Target, a TfoX/Sxy family protein from Acuticoccus: MDEADLQDLFAPFGPVTVNRMFGGKGVWADGVMIALVAYGELYMKTDAANAPMFEGEAPFSFRRGEKTITTNLVKLPAACFDDADMLVRYAASSLEAARRSAAKKPPRRARRGVRKER

Starting nanobody: QVQLQESGGGLVQAGGSLRLSCAASGRTDSIINMGWFRQAPGTEREFVAAIRWSSGRTYYADSVKGRFTISIDKAKNTVYLQMNSLKPEDTAVYYCAALVVGEDGDVGIYWGQGTQVTVSS

A model of the two together, with the target as the first chain:
Amino acid sequence: MDEADLQDLFAPFGPVTVNRMFGGKGVWADGVMIALVAYGELYMKTDAANAPMFEGEAPFSFRRGEKTITTNLVKLPAACFDDADMLVRYAASSLEAARRSAAKKPPRRARRGVRKER
Amino acid sequence: QVQLQESGGGLVQAGGSLRLSCAASGRTDSIINMGWFRQAPGTEREFVAAIRWSSGRTYYADSVKGRFTISIDKAKNTVYLQMNSLKPEDTAVYYCAALVVGEDGDVGIYWGQGTQVTVSS
């Protein structure tokens, strides 16, 4: 999926920013990352609140040495590619999960210089 | 939590070289990838280079291929960007970034404060 494909997919939800990230693409809304494109798949941000919506979908996982690390990024259900209302519900749920994640992390002390991000 | 500290920026003449460093501290065992982004005044932040922590696989923006080399010292949790054949167009604030997975599987990006690179003609 290229940037144009992602912008078209998320258009019913609202404006997103797509950037190249670490061999993949990040999808951002309202200053938080809501999705990651890796290995040809689109993975959405989840947490305990929206995880039931993604039941049965594979999480993004990778190996680190002999360990497998499983993330809370979960494959977007295939139906969302053909159903704009469903896409909007899922993207909105991922935005809220990303906001909850950002809210529970303490403010970064490494940004204690003059830099402040909104 | 991951903290990133950049160093090595400065002023250099076109054709010259600089080496940027980014030291990671905190929960560094949770880093998936590290890399460099840059932002010139009046532009969007753009990807420069990245390295996958586990495999050492590297990724480069087309504008820097053949001139920049990213590398990693896992023992020091440090990533390096060797910048050769510098051009005035490379002038920007360079940001270190890390893609990190937390204890709950939460994926996020951590940013350094940035280091200025200025390439004079």
């Amino acid at each position: 999926m290229d940037e144009a494909d992602l912008q078209d997919l998320f258009a019913p939800f609202g404006p997103v920013t797509v950037n190249r990230m670490f061999g993949g693409k990040g999808v951002w809304a309202d200053g938080v990352m809501i999705a990651l494109v890796a290995y040809g798949e689109l993975y959405m941000k989840t947490d305990a609140a929206n995880a039931p919506m993604f039941e049965g979908e594979a999480p993004f996982s990778f190996r680190r040495g002999e360990k497998t690390i499983t993330t809370n990024l979960v494959k977007l259900p295939a139906a969302c590619f053909d159903d704009a209302d469903m896409l909007v519900r899922y993207a909105a749920s991922s935005l809220e999960a990303a906001r909850r994640s950002a809210a529970k992390k303490p403010p970064r002390r490494a940004r204690r210089g003059v830099r402040k991000e909104r | 939590q991951v903290q990133l500290q950049e160093s090595g920026g400065g002023l250099v003449q076109a054709g010259g070289s600089l080496r940027l460093s980014c030291a990671a501290s905190g929960r560094t065992d949770s880093i998936i990838n590290m890399g460099w982004f840059r932002q010139a005044p009046g532009t969007e932040r753009e990807f420069v280079a990245a390295i996958r922590w586990s495999s050492g696989r590297t990724y480069y923006a087309d504008s820097v291929k053949g001139r920049f080399t990213i590398s990693i010292d896992k023992a020091k949790n440090t990533v390096y960007l060797q910048m050769n054949s510098l051009k005035p167009e490379d002038t920007a604030v360079y940001y270190c970034a890390a893609l990190v997975v937390g204890e709950d599987g939460d994926v996020g990006i951590y940013w350094g404060q940035g280091t200025q690179v200025t390439v004079s003609s």

The site centers on target Phe22, a loop residue surrounded by side chains from the binder's three CDRs and framework. CDR3 also lies against target Phe62, Ile69, Thr71 and Leu73, and forms salt bridges to Lys45, Lys104 and Lys105. Numbering is sequential along each chain and follows no antibody scheme. All structures and binding effects here are model predictions, not experimental findings.

## R52K

From what the model says, R52K likely has no effect on binding. In CDR2, Arg52 hydrogen-bonds to target Tyr39 and packs against it. Lysine keeps the bond without the packing, suggesting that the bond matters more. The starting design remains the running best.

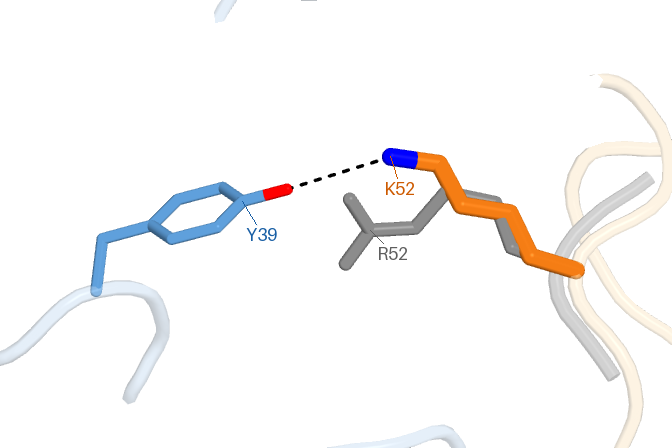
R52K beside target Tyr39, with the old side chain gray, the new one orange and target residues blue. In every panel, a dashed line is a polar contact in that particular model; the text follows the consensus of the predictions, so the two can differ.

## M34I

Variant M34I behaves as an improved binder in the prediction and becomes the running best. Both side chains at this CDR1 position only graze target Phe22, and binder Thr28 loses a backbone hydrogen bond to target Arg64. The contacts do not explain the gain, though a β-branched residue may steady the binder locally.

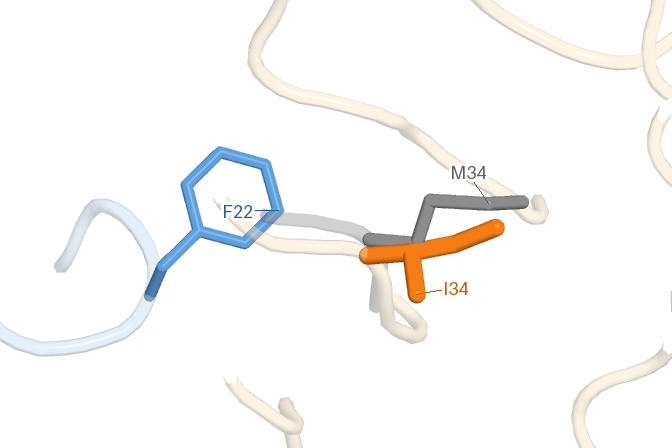
M34I with target Phe22.

## L99N

Relative to the running best, L99N seems to leave predicted complex formation unaffected, and is not kept. In CDR3, asparagine rests on target Phe22 as leucine does, while binder Ile109 also meets that ring and Thr28 regains its bond. A polar side chain of similar size appears tolerable here.

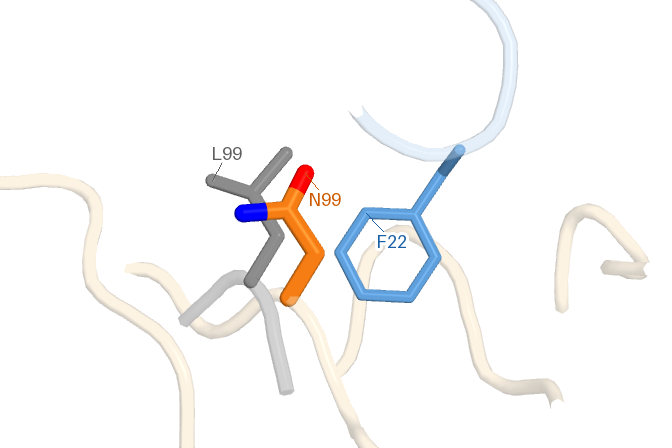
L99N with target Phe22.

## Y59W

The Y59W mutant should bind the target less avidly than the running best, according to the model. Tyr59 in CDR2 lies against target Gly23. Tryptophan reaches Phe22 as well, but framework Phe47 loses its contact with that ring, so the larger side chain may compete with a neighbor. Tyrosine stays.

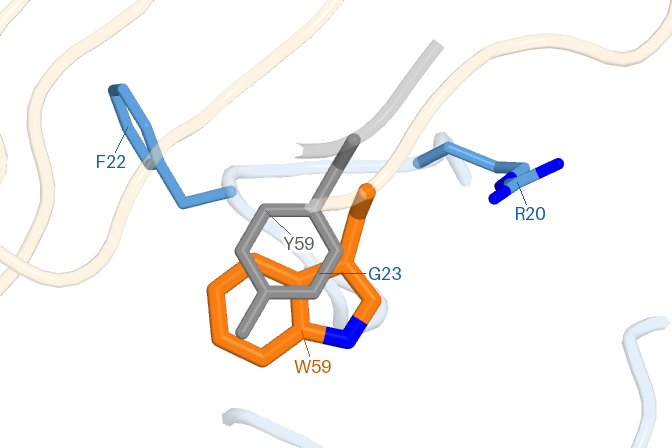
Y59W with target Arg20, Phe22 and Gly23.

## G35K

From what the model says, G35K likely diminishes binding severely, and it is dropped. Gly35 in CDR1 sits at the fringe of target Phe22, and with lysine no reliable binding arrangement emerges. A long, charged side chain probably intrudes on the space the ring needs.

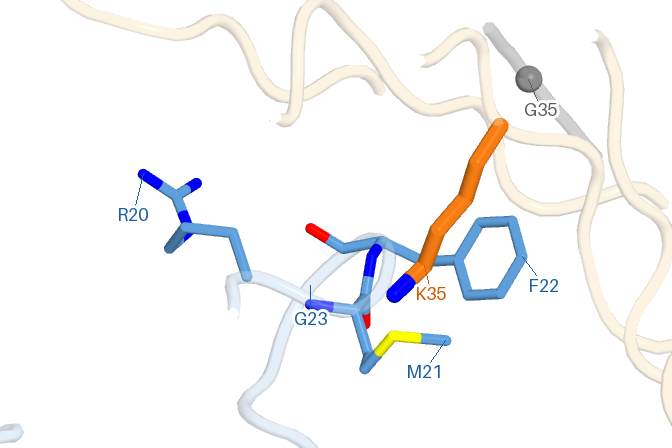
G35K laid onto the earlier design's pose, with target Arg20, Met21, Phe22 and Gly23.

## L99M

Variant L99M behaves as an improved binder in the model and becomes the running best. Methionine keeps leucine's contact with target Phe22 and extends to Leu36, although binder Val101 loses touch with target Phe62. A longer, flexible nonpolar chain plausibly fills this hydrophobic space more completely.

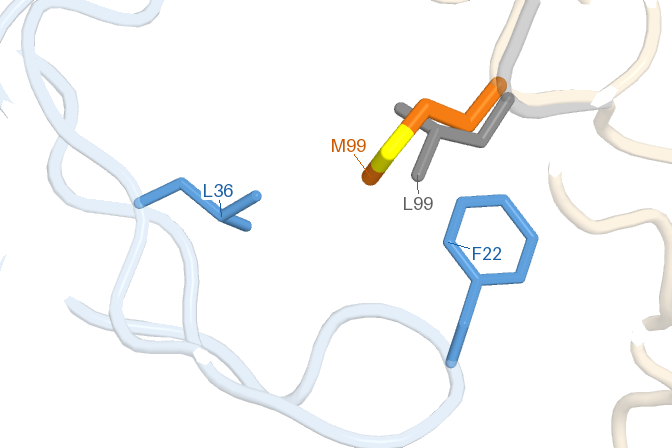
L99M with target Phe22 and Leu36.

## R52L

Relative to the running best, R52L is predicted to disfavor complex formation, so arginine stays. Leucine cannot hydrogen-bond to target Tyr39 and hardly reaches it, and binder Tyr59 loses contact with target Phe22. Together with the lysine variant, this suggests that position 52 needs a long hydrogen-bond donor.

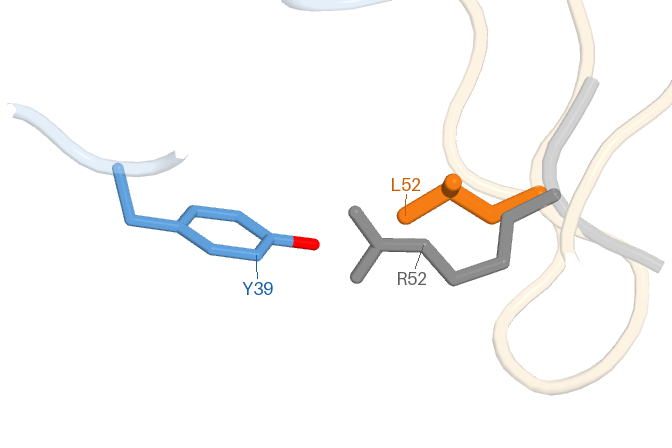
R52L with target Tyr39.

## A97E

The A97E mutant is expected to bind far less avidly than the running best and is discarded. Glutamate, at the base of CDR3, touches target Phe22 as alanine does, but the binder shifts. Its Tyr59 leaves Phe22 and its Val107 loses a backbone bond to target Lys45. Fitting a larger, charged group against the ring is the likely cost.

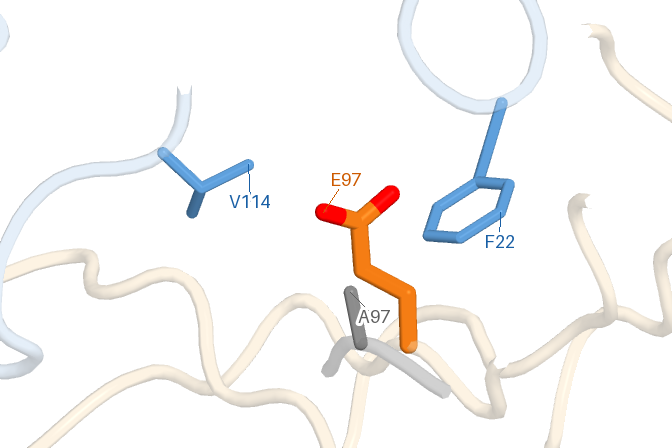
A97E with target Phe22 and Val114.

## R52W and M99R

From what the model says, R52W with M99R likely diminishes binding sharply, and neither is kept. Trp52 trades the hydrogen bond to target Tyr39 for one to the Phe22 backbone, and packs against Ala38 and Tyr39. Arg99 keeps target Phe22 but loses Leu36, bringing charge into a nonpolar spot. The binder also shifts, and either swap could be responsible.

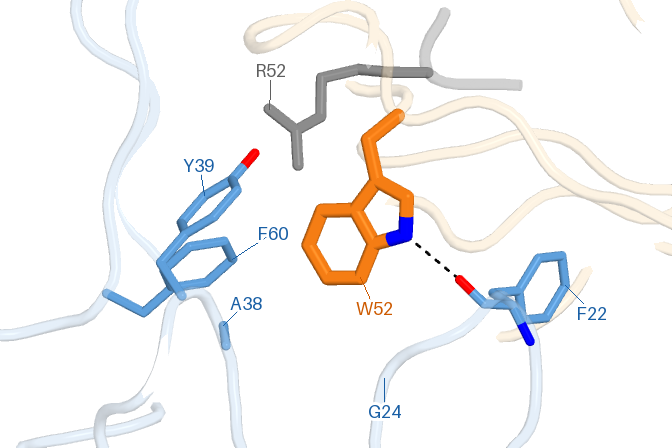
R52W with target Phe22, Gly24, Ala38, Tyr39 and Phe60.

## G35N and I109Y

Variant G35N with I109Y behaves as a compromised binder in the prediction and is set aside. Asn35 only brushes target Met21 and Phe22, while Tyr109 in CDR3 keeps target Met21 and adds Trp28. The binder repositions, and framework Phe37 and Phe47 both lose target Phe22. Added bulk may disturb this packing, though the two swaps cannot be separated.

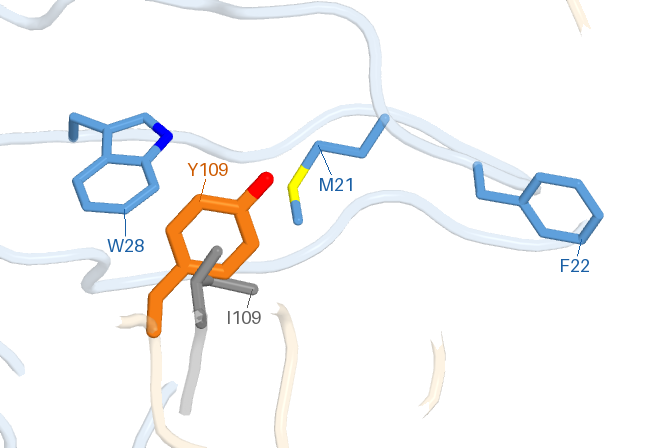
I109Y with target Met21, Phe22 and Trp28.

## V101L

Relative to the running best, V101L seems to disfavor complex formation in the model, so valine stays. Both side chains pack against target Ile69 from CDR3. With leucine, however, binder Met99 loses target Leu36 and binder Phe47 loses target Phe22. The extra length may nudge the surrounding fit without adding a partner.

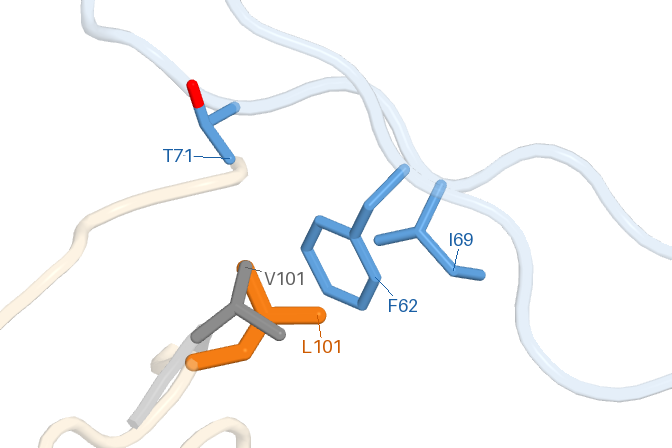
V101L with target Phe62, Ile69 and Thr71.

## M99Y

The M99Y mutant should, by prediction, bind far less avidly than the running best, and is dropped. Methionine fits against target Phe22 and Leu36, whereas tyrosine yields no dependable model of the complex. A space that accepts leucine, asparagine and methionine is probably too tight for a rigid ring.

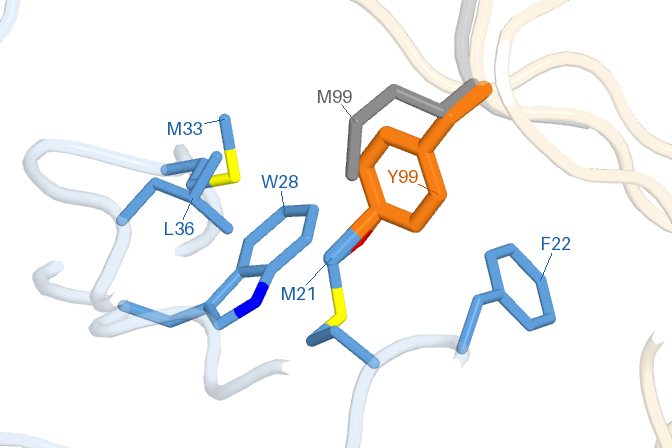
M99Y with target Met21, Phe22, Trp28, Met33 and Leu36.

## N33D and G108Q

From what the model says, N33D with G108Q likely enhances binding greatly, and the pair enters the running best. Asp33 in CDR1 packs on target Phe22 as asparagine does. In CDR3, Gly108 has no steady partner, but glutamine hydrogen-bonds to both the side chain and backbone of target Ser101 and lies against Lys105. Binder Ile109 gains a backbone bond to that lysine, and Tyr110 packs against it. The new contacts cluster around Gln108, but neither swap is tested alone, so the credit stays with the pair.

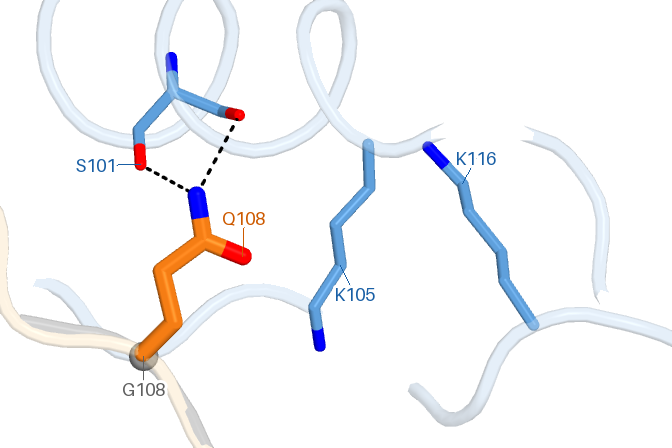
G108Q with target Ser101, Lys105 and Lys116.

## D33G

Variant D33G behaves as a badly compromised binder in the model, and aspartate stays. Glycine all but loses contact with target Phe22. Binder Phe37 and Phe47 also come off that ring, and Arg52 loses its bond to target Tyr39. A side chain at position 33 appears to help seat Phe22.

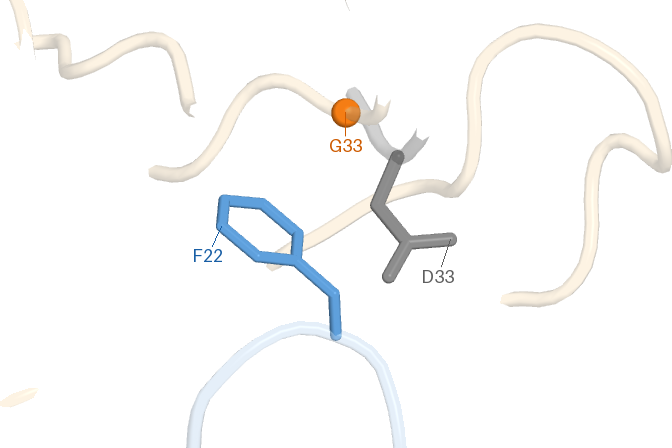
D33G with target Phe22.

## I34K and V107A

Relative to the running best, I34K with V107A is predicted to strongly disfavor complex formation, and both are discarded. Lys34, like isoleucine, scarcely meets target Phe22. In CDR3, Ala107 keeps valine's contacts with target Lys45 and Leu73 but loses the Thr71 packing and the backbone bond to Asn72. Those losses may matter, as may a charge at a position that usually faces the nanobody core.

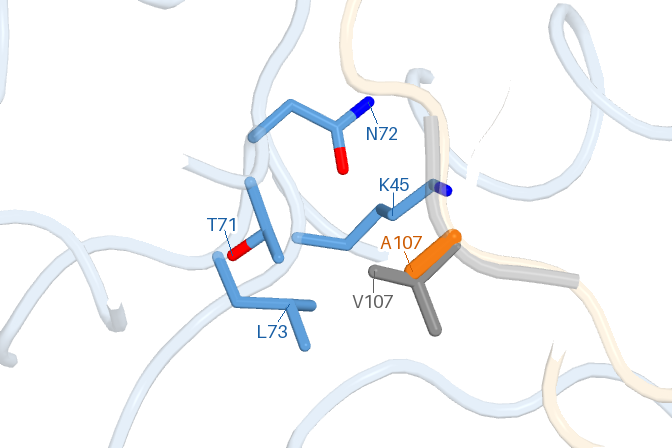
V107A with target Lys45, Thr71, Asn72 and Leu73.

## Y59S

The Y59S mutant should bind less avidly than the running best in the model's estimate, so tyrosine stays. Serine gains a hydrogen bond to the backbone of target Phe22 but gives up the packing on Phe22 and Gly23. One polar bond apparently does not replace that coverage.

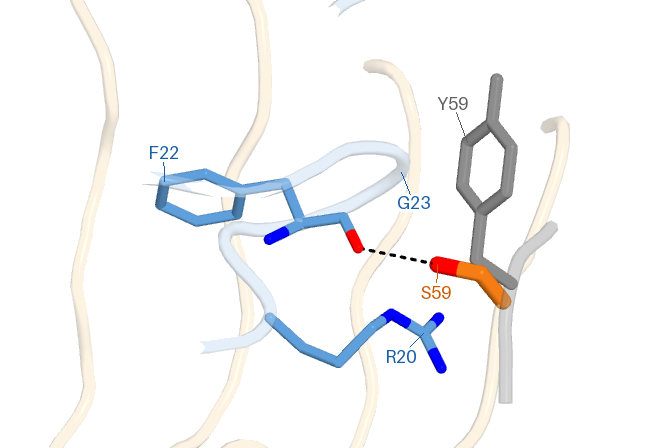
Y59S with target Arg20, Phe22 and Gly23.

## D33Y and Y59L

From what the model says, D33Y with Y59L likely has no effect on binding, and the running best stands. Tyr33 packs on target Phe22 as aspartate does, while Leu59 keeps Phe22 but loses Gly23. Both swaps may be tolerated, or one may offset the other. The negative charge at position 33 seems dispensable in this combination.

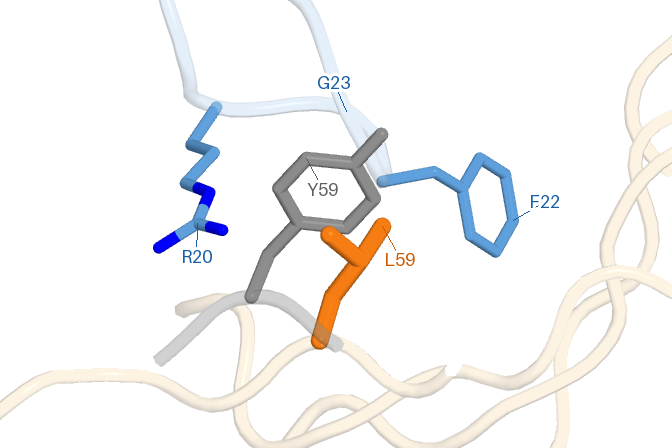
Y59L with target Arg20, Phe22 and Gly23.

## What the target wants

The best design overall carries N33D, M34I, L99M and G108Q, and is predicted to bind far better than the start: QVQLQESGGGLVQAGGSLRLSCAASGRTDSIIDIGWFRQAPGTEREFVAAIRWSSGRTYYADSVKGRFTISIDKAKNTVYLQMNSLKPEDTAVYYCAAMVVGEDGDVQIYWGQGTQVTVSS

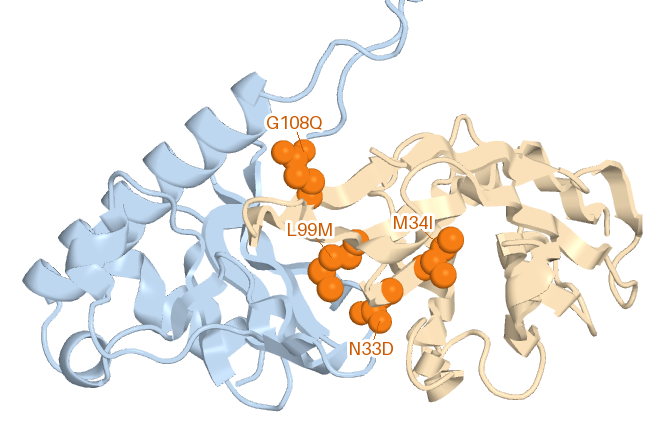
The whole final complex, with the target pale blue, the binder pale orange and side chains that differ from the start as orange spheres.

The predictions favor a close-fitting pocket for target Phe22, built from binder positions 33, 37, 47, 50, 59, 97 and 99. They favor a packing side chain at 33, aromatic framework residues at 37 and 47, and small residues at 35 and 97. Flexible methionine suits 99, where it also reaches target Leu36, and tyrosine outperforms serine and tryptophan at 59. Nearby, isoleucine is preferred to methionine at 34, and arginine or lysine at 52 supplies the bond to target Tyr39.

Along CDR3, the favored design keeps compact valines at 101 and 107 against the target's Ile69, Thr71 and Leu73, and aspartates at 104 and 106 opposite its Lys104 and Lys45. Gln108, introduced together with Asp33, extends the interface to target Ser101 and Lys105.

The predictions weigh most heavily against lysine at 35, glutamate at 97, tyrosine at 99 and glycine at 33, all of which appear to crowd the Phe22 pocket or remove part of its wall. A new contact is of little predicted value when it loosens the fit around that ring.